The target is a toxin from Actinomycetes, possibly a single domain of it: MEVKDSALKHGVRPEDIRHALVNVIIVHFFDDYRMVVGPARDGSLLEVAVNRSSEVIHAMPVRPKFLRRK

The starting binder is a nanobody (VHH) of 113 residues: EVQLVESGGGVVQPGGSLRLSCVASRISVSISVMAWYRQTPGNQRDWLATIIPDDRTAYADSVKGRFTVSRDNAKNTVYLQMNSLRPEDTALYYCRDQDNNYWGQGTLVTVSS

This is the structural model for those sequences.
């Protein structure tokens, strides 16, 4: 899976992004991307945005709004 | 302040089962992100399982299919059901309130013949 430079902006390491995407807790679907919530290697929860081309475009510590369903 | 008290550890034979409990105070487990970790001497704590308020869960590959995290909101308690235990599961097991970054004191699990 390709990780775009924009996804590294918040200091989340690529290894933790991959860990979160393998251990998915919840997925939120939007028109042009999906927001995946999953744990980093230390168990802390990340939000990871993945576009339609399966590129990772955003990653950061999860915001509370993504811990609930709409 | 938040207190988490783990229990249910003990000595078990390979292939056996144990259920760990984590009783919380001053938080409600029903609205918290709760997780289980384990630690062996000389190593960092390893993440094992997480449960979020809508009961969705995630598991580390090493325990997937063998361990199940759950909770009982009436008892304000989080559980870790451990099945098909192996000697490498021997560790000190910790419950964590991830929202407030509180840890319990741990409960020891020993898997040996």
């Amino acid at each position: 899976m390709e990780v775009k430079d924009s996804a590294l902006k918040h200091g989340v390491r690529p290894e933790d992004i991959r860990h979160a995407l393998v251990n998915v807790i919840i997925v939120h679907f939007f028109d042009d991307y999906r927001m995946v919530v999953g744990p980093a290697r230390d168990g802390s929860l990340l939000e990871v945005a993945v576009n339609r081309s399966s590129e990772v475009i955003h990653a950061m510590p999860v915001r509370p709004k993504f811990l609930r369903r709409k | 302040e938040v207190q988490l008290v783990e229990s249910g550890g003990g000595v078990v034979q390979p292939g056996g089962s144990l259920r760990l409990s984590c009783v919380a105070s001053r938080i409600s487990v029903s609205i918290s992100v709760m997780a289980w970790y384990r630690q062996t001497p000389g190593n960092q704590r390893d993440w094992l399982a997480t449960i979020i308020p809508d009961d969705r869960t995630a598991y580390a590959d090493s325990v997937k299919g063998r361990f199940t995290v759950s909770r009982d909101n009436a008892k304000n308690t989080v559980y870790l059901q451990m099945n098909s235990l192996r000697p490498e599961d021997t560790a000190l097991y910790y419950c964590r309130d991830q929202d407030n970054n509180y840890w319990g004191q741990g409960t020891l699990v020993t898997v040996s013949s």

The site on the target takes in strand residues I25, I26, P39, G43, S44 and L45, helix residues H19 and F66, and loop residues N23, V24, R41, D42, L67, R68 and R69. Numbering runs sequentially along each chain and follows no antibody scheme. All structures and effects described here come from computation, and none from experiment.

In the starting design, the binder's framework W47 rests against target H19, N23, P39 and G43, and framework Y37 hydrogen-bonds to the backbone of target D42. V33 in CDR1 meets target L45. In CDR2, T50, I52, R56 and A58 gather around target I25. Each candidate is made from the running best and compared with it.

The first candidate carries R56→F in CDR2, and its predicted affinity is lower. The arginine lies against target I25, I26 and R69, with its positive charge close to that of R69. Phenylalanine keeps the same neighbours and removes the charge pairing, so the contacts do not explain the loss. The starting design remains the running best.

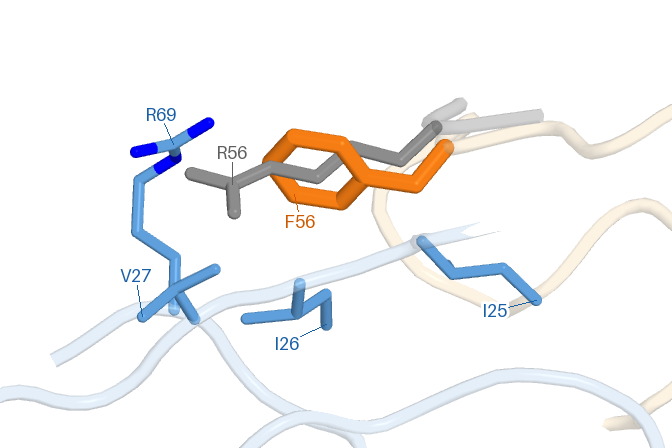
R56→F beside target I25, I26, V27 and R69, with the old side chain in gray, the new one in orange and target residues in blue. Dashes in these pictures mark polar contacts in a single prediction; the text counts only contacts that most of the models share.

Y59→D, also in CDR2, ranks about the same and is not kept. Tyrosine only grazes target N23, and aspartate does likewise. Exchanging a large ring for a small acid with so little effect suggests that this side chain is peripheral to the interface.

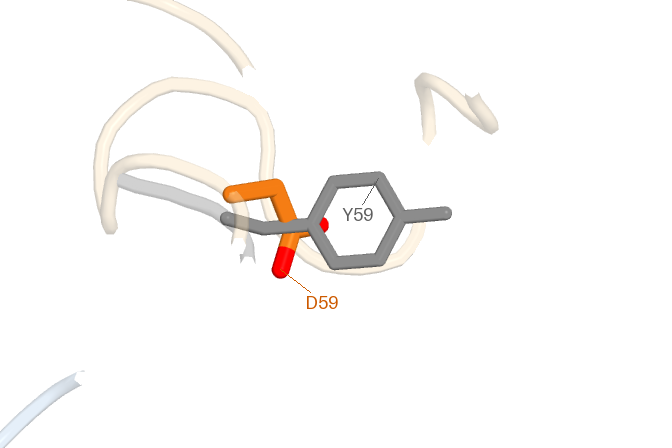
Y59→D, with no target residue near enough to be drawn.

Next comes R56→V, a large predicted loss. Where arginine reaches target I25, I26 and R69, the valine variant cannot be placed on the target with confidence, so it has no contacts to compare. A short, branched side chain may be unable to cover the surface that the long, flexible arginine spans.

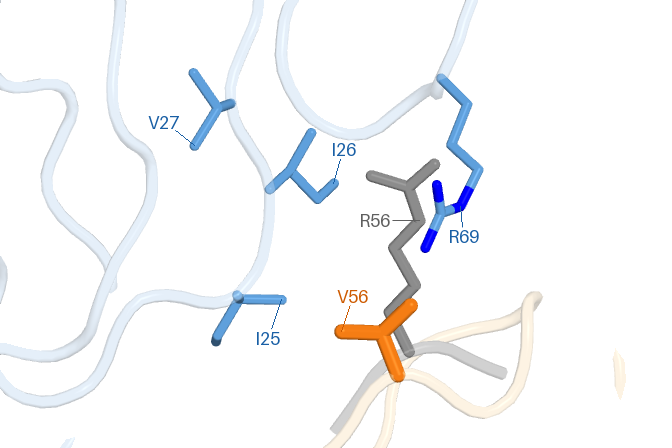
R56→V with target I25, I26, V27 and R69.

The CDR2 change I52→L is expected to reduce affinity. Isoleucine sits against target I25, while leucine touches both I25 and I26, so a wider set of contacts does not ensure a better rank. The two side chains are equal in size and similarly hydrophobic. That points to shape, perhaps a preference for branching next to the backbone, at the β-carbon.

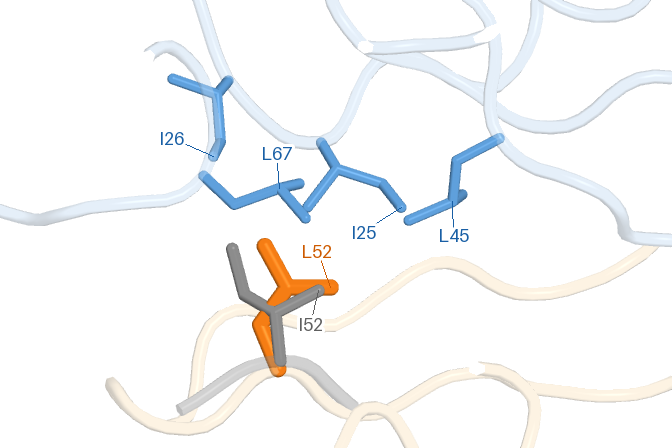
I52→L among target I25, I26, L45 and L67.

With A58→S in CDR2, predicted affinity is essentially unchanged. Alanine contacts target N23 and I25. Serine stays against I25 and forms a hydrogen bond to the backbone of N23. A hydroxyl must give up water to make such a bond, which may cancel its benefit. Alanine stays.

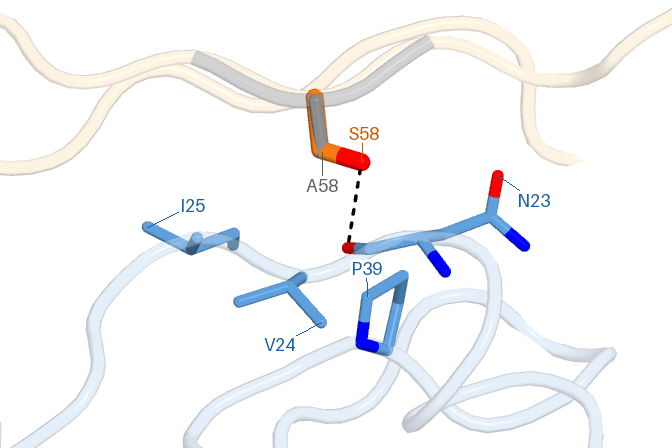
A58→S near target N23, V24, I25 and P39.

The candidate with I31→E in CDR1 ranks higher. Isoleucine has no lasting contact with the target, whereas glutamate forms a salt bridge with target R68. An acid is a reasonable match for this arginine-rich stretch, although the gain could also come from replacing an unused hydrophobic side chain with a polar one. This candidate becomes the running best.

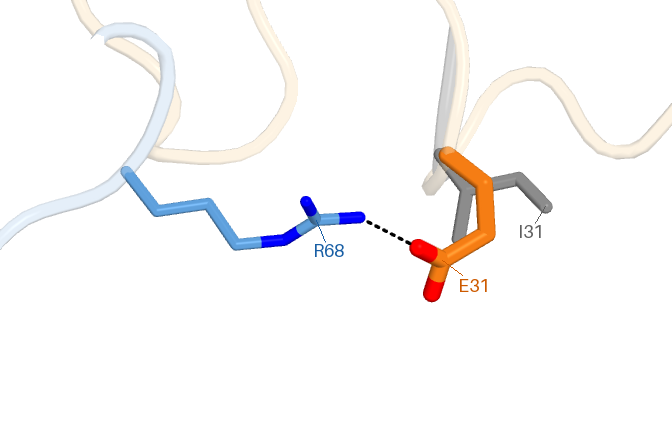
I31→E and target R68.

On that background, I52→V makes no appreciable difference to the rank. The isoleucine now touches target I25 and I26, and the smaller valine keeps only I25. Valine shares isoleucine's β-branch and leucine does not, which supports the idea that shape matters more here than reaching target I26. The running best keeps its isoleucine.

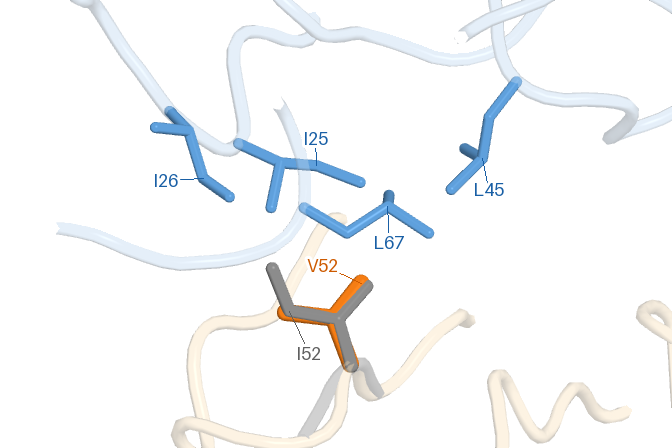
I52→V among target I25, I26, L45 and L67.

Y59→F leaves predicted affinity about where it is and is not adopted. With or without its hydroxyl, the ring merely brushes target N23. Both an acid and a plain aromatic ring are therefore tolerated at binder position 59, as expected for a residue at the margin of the site.

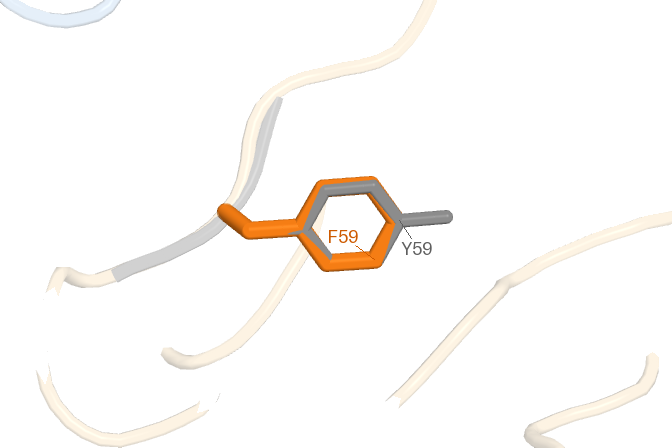
Y59→F, with no target residue close enough to show.

The CDR2 pair I52→F and D54→N ranks far worse. In the running best, binder I52 lies against target I25 and I26, and binder D54 hydrogen-bonds to the backbone of target R69. The variant yields no reliable bound arrangement. A phenyl ring may be too bulky for position 52, but this candidate cannot separate the two changes.

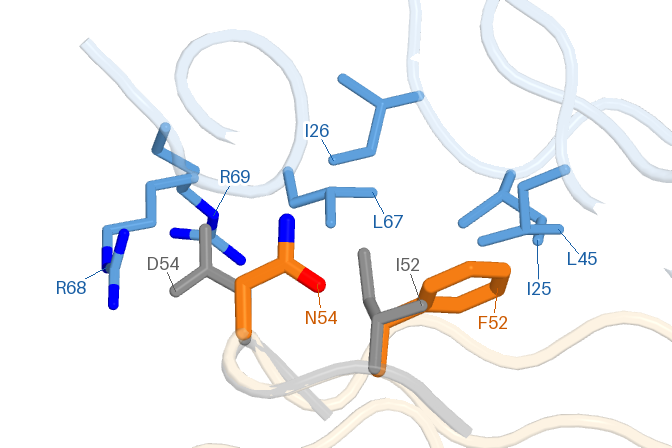
I52→F and D54→N laid onto the earlier design's pose, with target I25, I26, L45, L67, R68 and R69.

Combining E31→T in CDR1 with N100→R in CDR3 gives neither a predicted gain nor a loss. Threonine gives up the salt bridge to target R68, and binder position 100 makes no persistent contact as either residue. Elsewhere, binder W47 picks up target D42. The salt bridge may be dispensable, or its loss may be offset by the other differences. Neither change is carried forward.

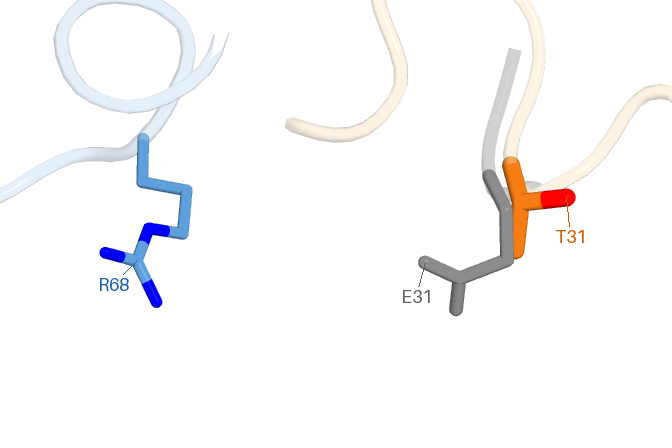
E31→T and target R68.

D54→W ranks level with the running best. The aspartate's hydrogen bond to the backbone of target R69 gives way to a ring lying against target I26, R68 and R69. Binder W47 also gains contact with target D42, and binder R56 bonds to the backbone of target I25. There appears to be room for bulk at position 54, but the added contact brings no net benefit, and aspartate stays.

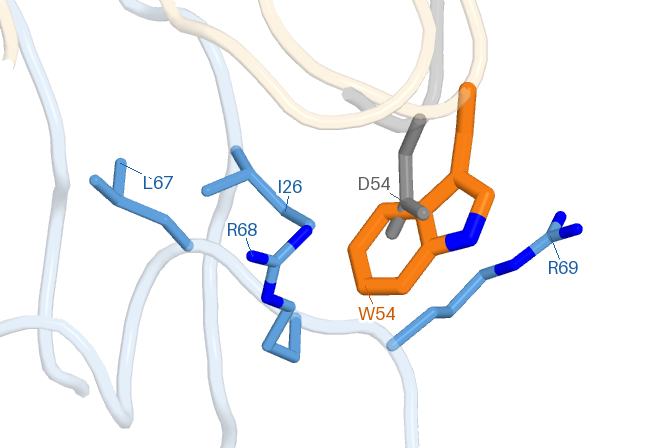
D54→W beside target I26, L67, R68 and R69.

For I52→M together with P53→L, both in CDR2, predicted affinity is much lower. Beforehand, the isoleucine contacts target I25 and I26 and the proline just reaches target L67. Afterwards the binder's placement is too uncertain to read. Methionine lacks a β-branch, and losing proline frees the loop backbone, so either change or both could be responsible.

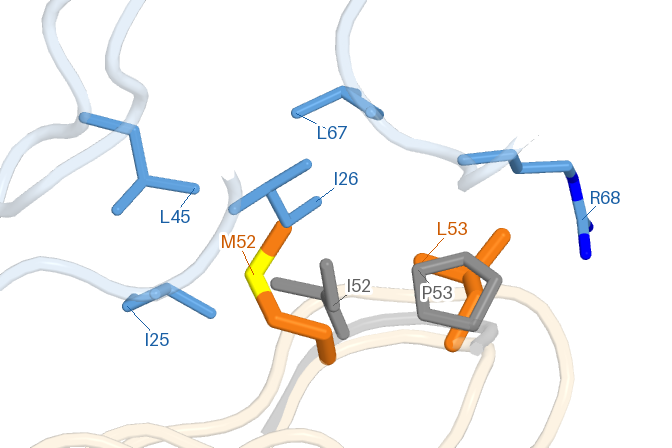
I52→M and P53→L with target I25, I26, L45, L67 and R68.

S28→T in CDR1 and A58→V in CDR2, made together, are expected to enhance affinity. Binder position 28 has no stable target contact before or after. At position 58, alanine in this background touches target I25 and P39, and valine adds N23. Binder W47 gains target D42, while the salt bridge from binder E31 to target R68 is lost. Fuller packing by valine is a plausible cause, though neither change is tested alone. Both join I31→E in the new running best.

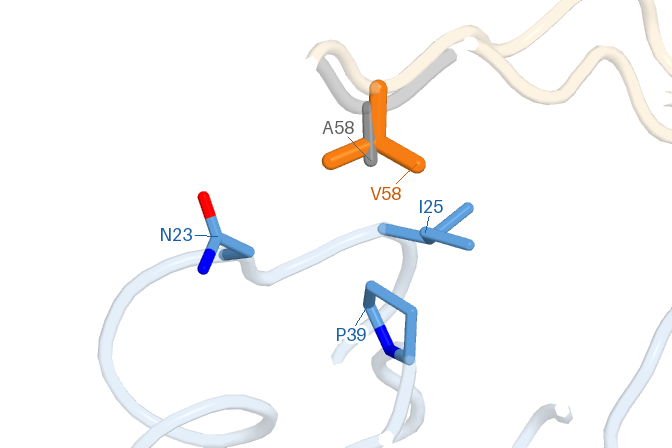
A58→V against target N23, I25 and P39.

R56→F, tried on this new background, ranks lower. As before, both side chains contact target I25, I26 and R69, and phenylalanine removes the positive charge next to R69. Taken with the valine result, this suggests that arginine's length, flexibility or polar tip is worth more than relief from the nearby like charge.

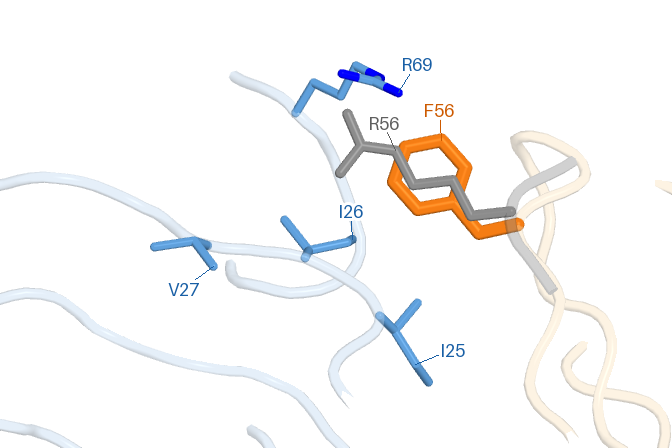
R56→F beside target I25, I26, V27 and R69.

The next candidate joins V58→H in CDR2 to Q98→Y in CDR3, for a large predicted loss. In the running best, the valine nestles against target N23, I25 and P39, and the glutamine hydrogen-bonds to the backbone of target G43. No trustworthy complex emerges for the variant. Either new ring could crowd the interface, and the blame cannot be assigned to one.

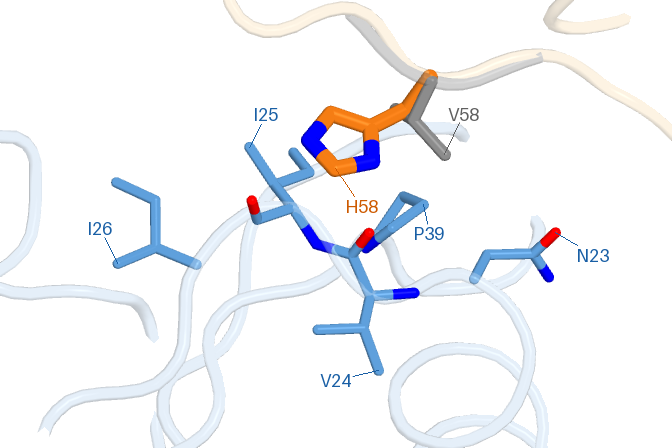
V58→H laid onto the earlier design's pose, with target N23, V24, I25, I26 and P39.

With D54→V, the rank holds steady. The aspartate only skims target R69 in the current running best, and valine makes fuller contact with that residue. As with tryptophan, extra nonpolar contact from this position seems to be worth little, and the change is dropped.

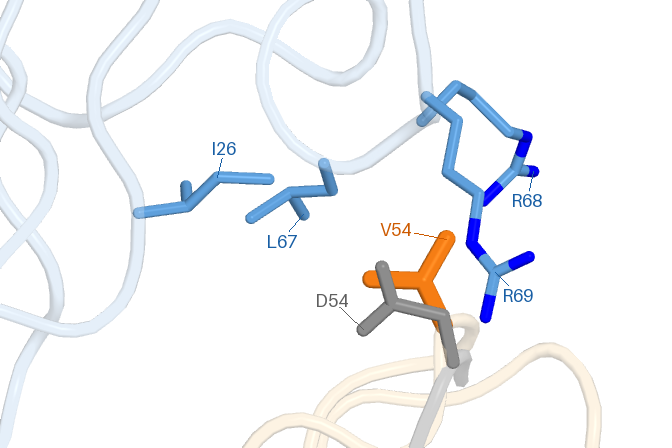
D54→V near target I26, L67, R68 and R69.

I52→F on its own is expected to reduce affinity sharply. Isoleucine fits against target I25 and I26, while with phenylalanine the binder finds no dependable position. The ring alone is thus enough for a loss like the one seen when it is paired with D54→N. The results at position 52 are all consistent with a tight space suited to a compact, β-branched side chain.

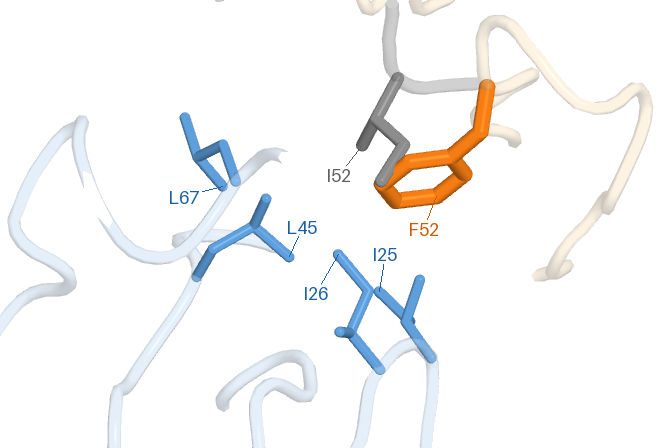
I52→F among target I25, I26, L45 and L67.

The candidate with D54→Q has higher predicted affinity. In place of aspartate's glancing contact with target R69, glutamine lies along target I26, L67 and R68 and hydrogen-bonds to the backbone of target F66 and R68. Nearby, binder I52 gains target L67, and the backbone of binder P53 bonds to target R69. The like-charge pairing with target R69 disappears at binder R56 but appears at framework R71. Glutamine probably succeeds by combining reach with an amide that can bond to the main chain, a combination that aspartate, valine and tryptophan lack. This is the new running best.

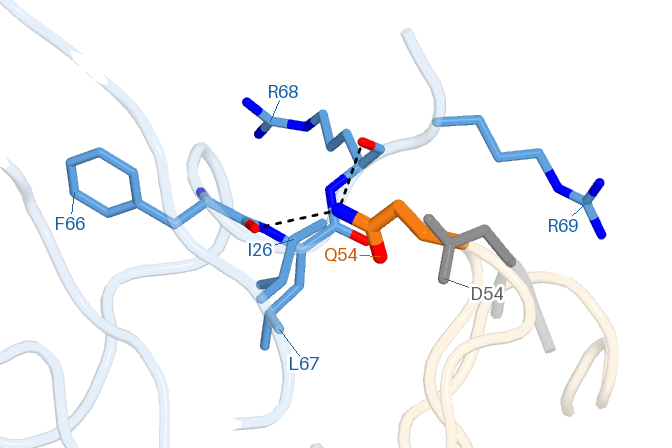
D54→Q with target I26, F66, L67, R68 and R69.

P53→R ranks worse and is not kept. The backbone hydrogen bond from the proline to target R69 is lost, and the new arginine brings its charge close to target R68. Binder I52 also loses target L67, and binder Q54 loses both its contact with target I26 and its bond to target F66. Charge repulsion, a loop loosened by the loss of proline, or both may account for this.

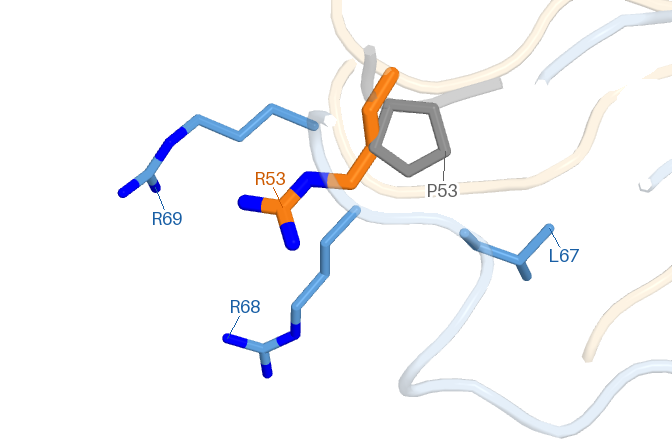
P53→R near target L67, R68 and R69.

The overall best design carries S28→T, I31→E, D54→Q and A58→V. It ranks far better than the start, and its interface is predicted with confidence.

Its sequence is: EVQLVESGGGVVQPGGSLRLSCVASRITVSESVMAWYRQTPGNQRDWLATIIPQDRTVYADSVKGRFTVSRDNAKNTVYLQMNSLRPEDTALYYCRDQDNNYWGQGTLVTVSS

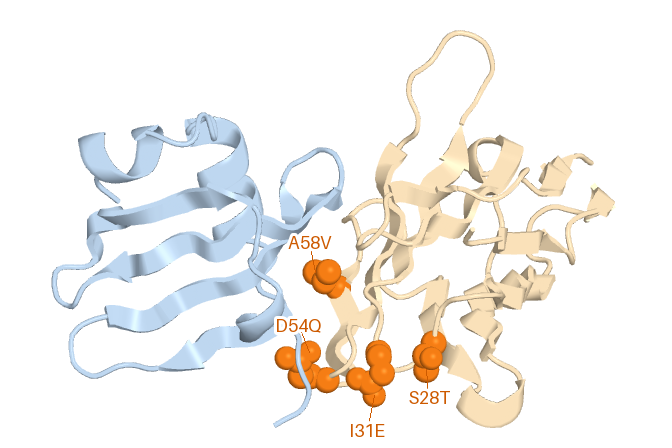
The whole final complex, with the target in pale blue, the binder in pale orange and the side chains that differ from the start as orange spheres.

The predictions favor a binder whose CDR2 fits closely around target I25 and I26 and bonds to the target backbone around F66 and R68. Binder position 52 calls for a compact, β-branched hydrophobic residue, isoleucine or valine. Proline is preferred to arginine at 53, glutamine does best of the residues tried at 54, and arginine is favored at 56, where it finally lies on target I25 and I26 and bonds to the I25 backbone. Small side chains suit 58, with valine favored in the company of S28→T. Binder V33, Y37 and W47 complete the modelled interface, against target L45 and L67, target D42, and target H19, P39 and G43 respectively, though none of these three is varied.

At the edge of the site, glutamate is favored over isoleucine at binder position 31, although its salt bridge does not persist, and position 59 is indifferent to the changes tried. The predictions argue against leucine and especially phenylalanine at 52, against phenylalanine or valine at 56, and against an arginine at 53 next to target R68. They also disfavor the pairs I52→M with P53→L and V58→H with Q98→Y. Overall they favor close-fitting shape at the hydrophobic strand and a polar group able to reach the target's backbone, with little reward for bulk alone.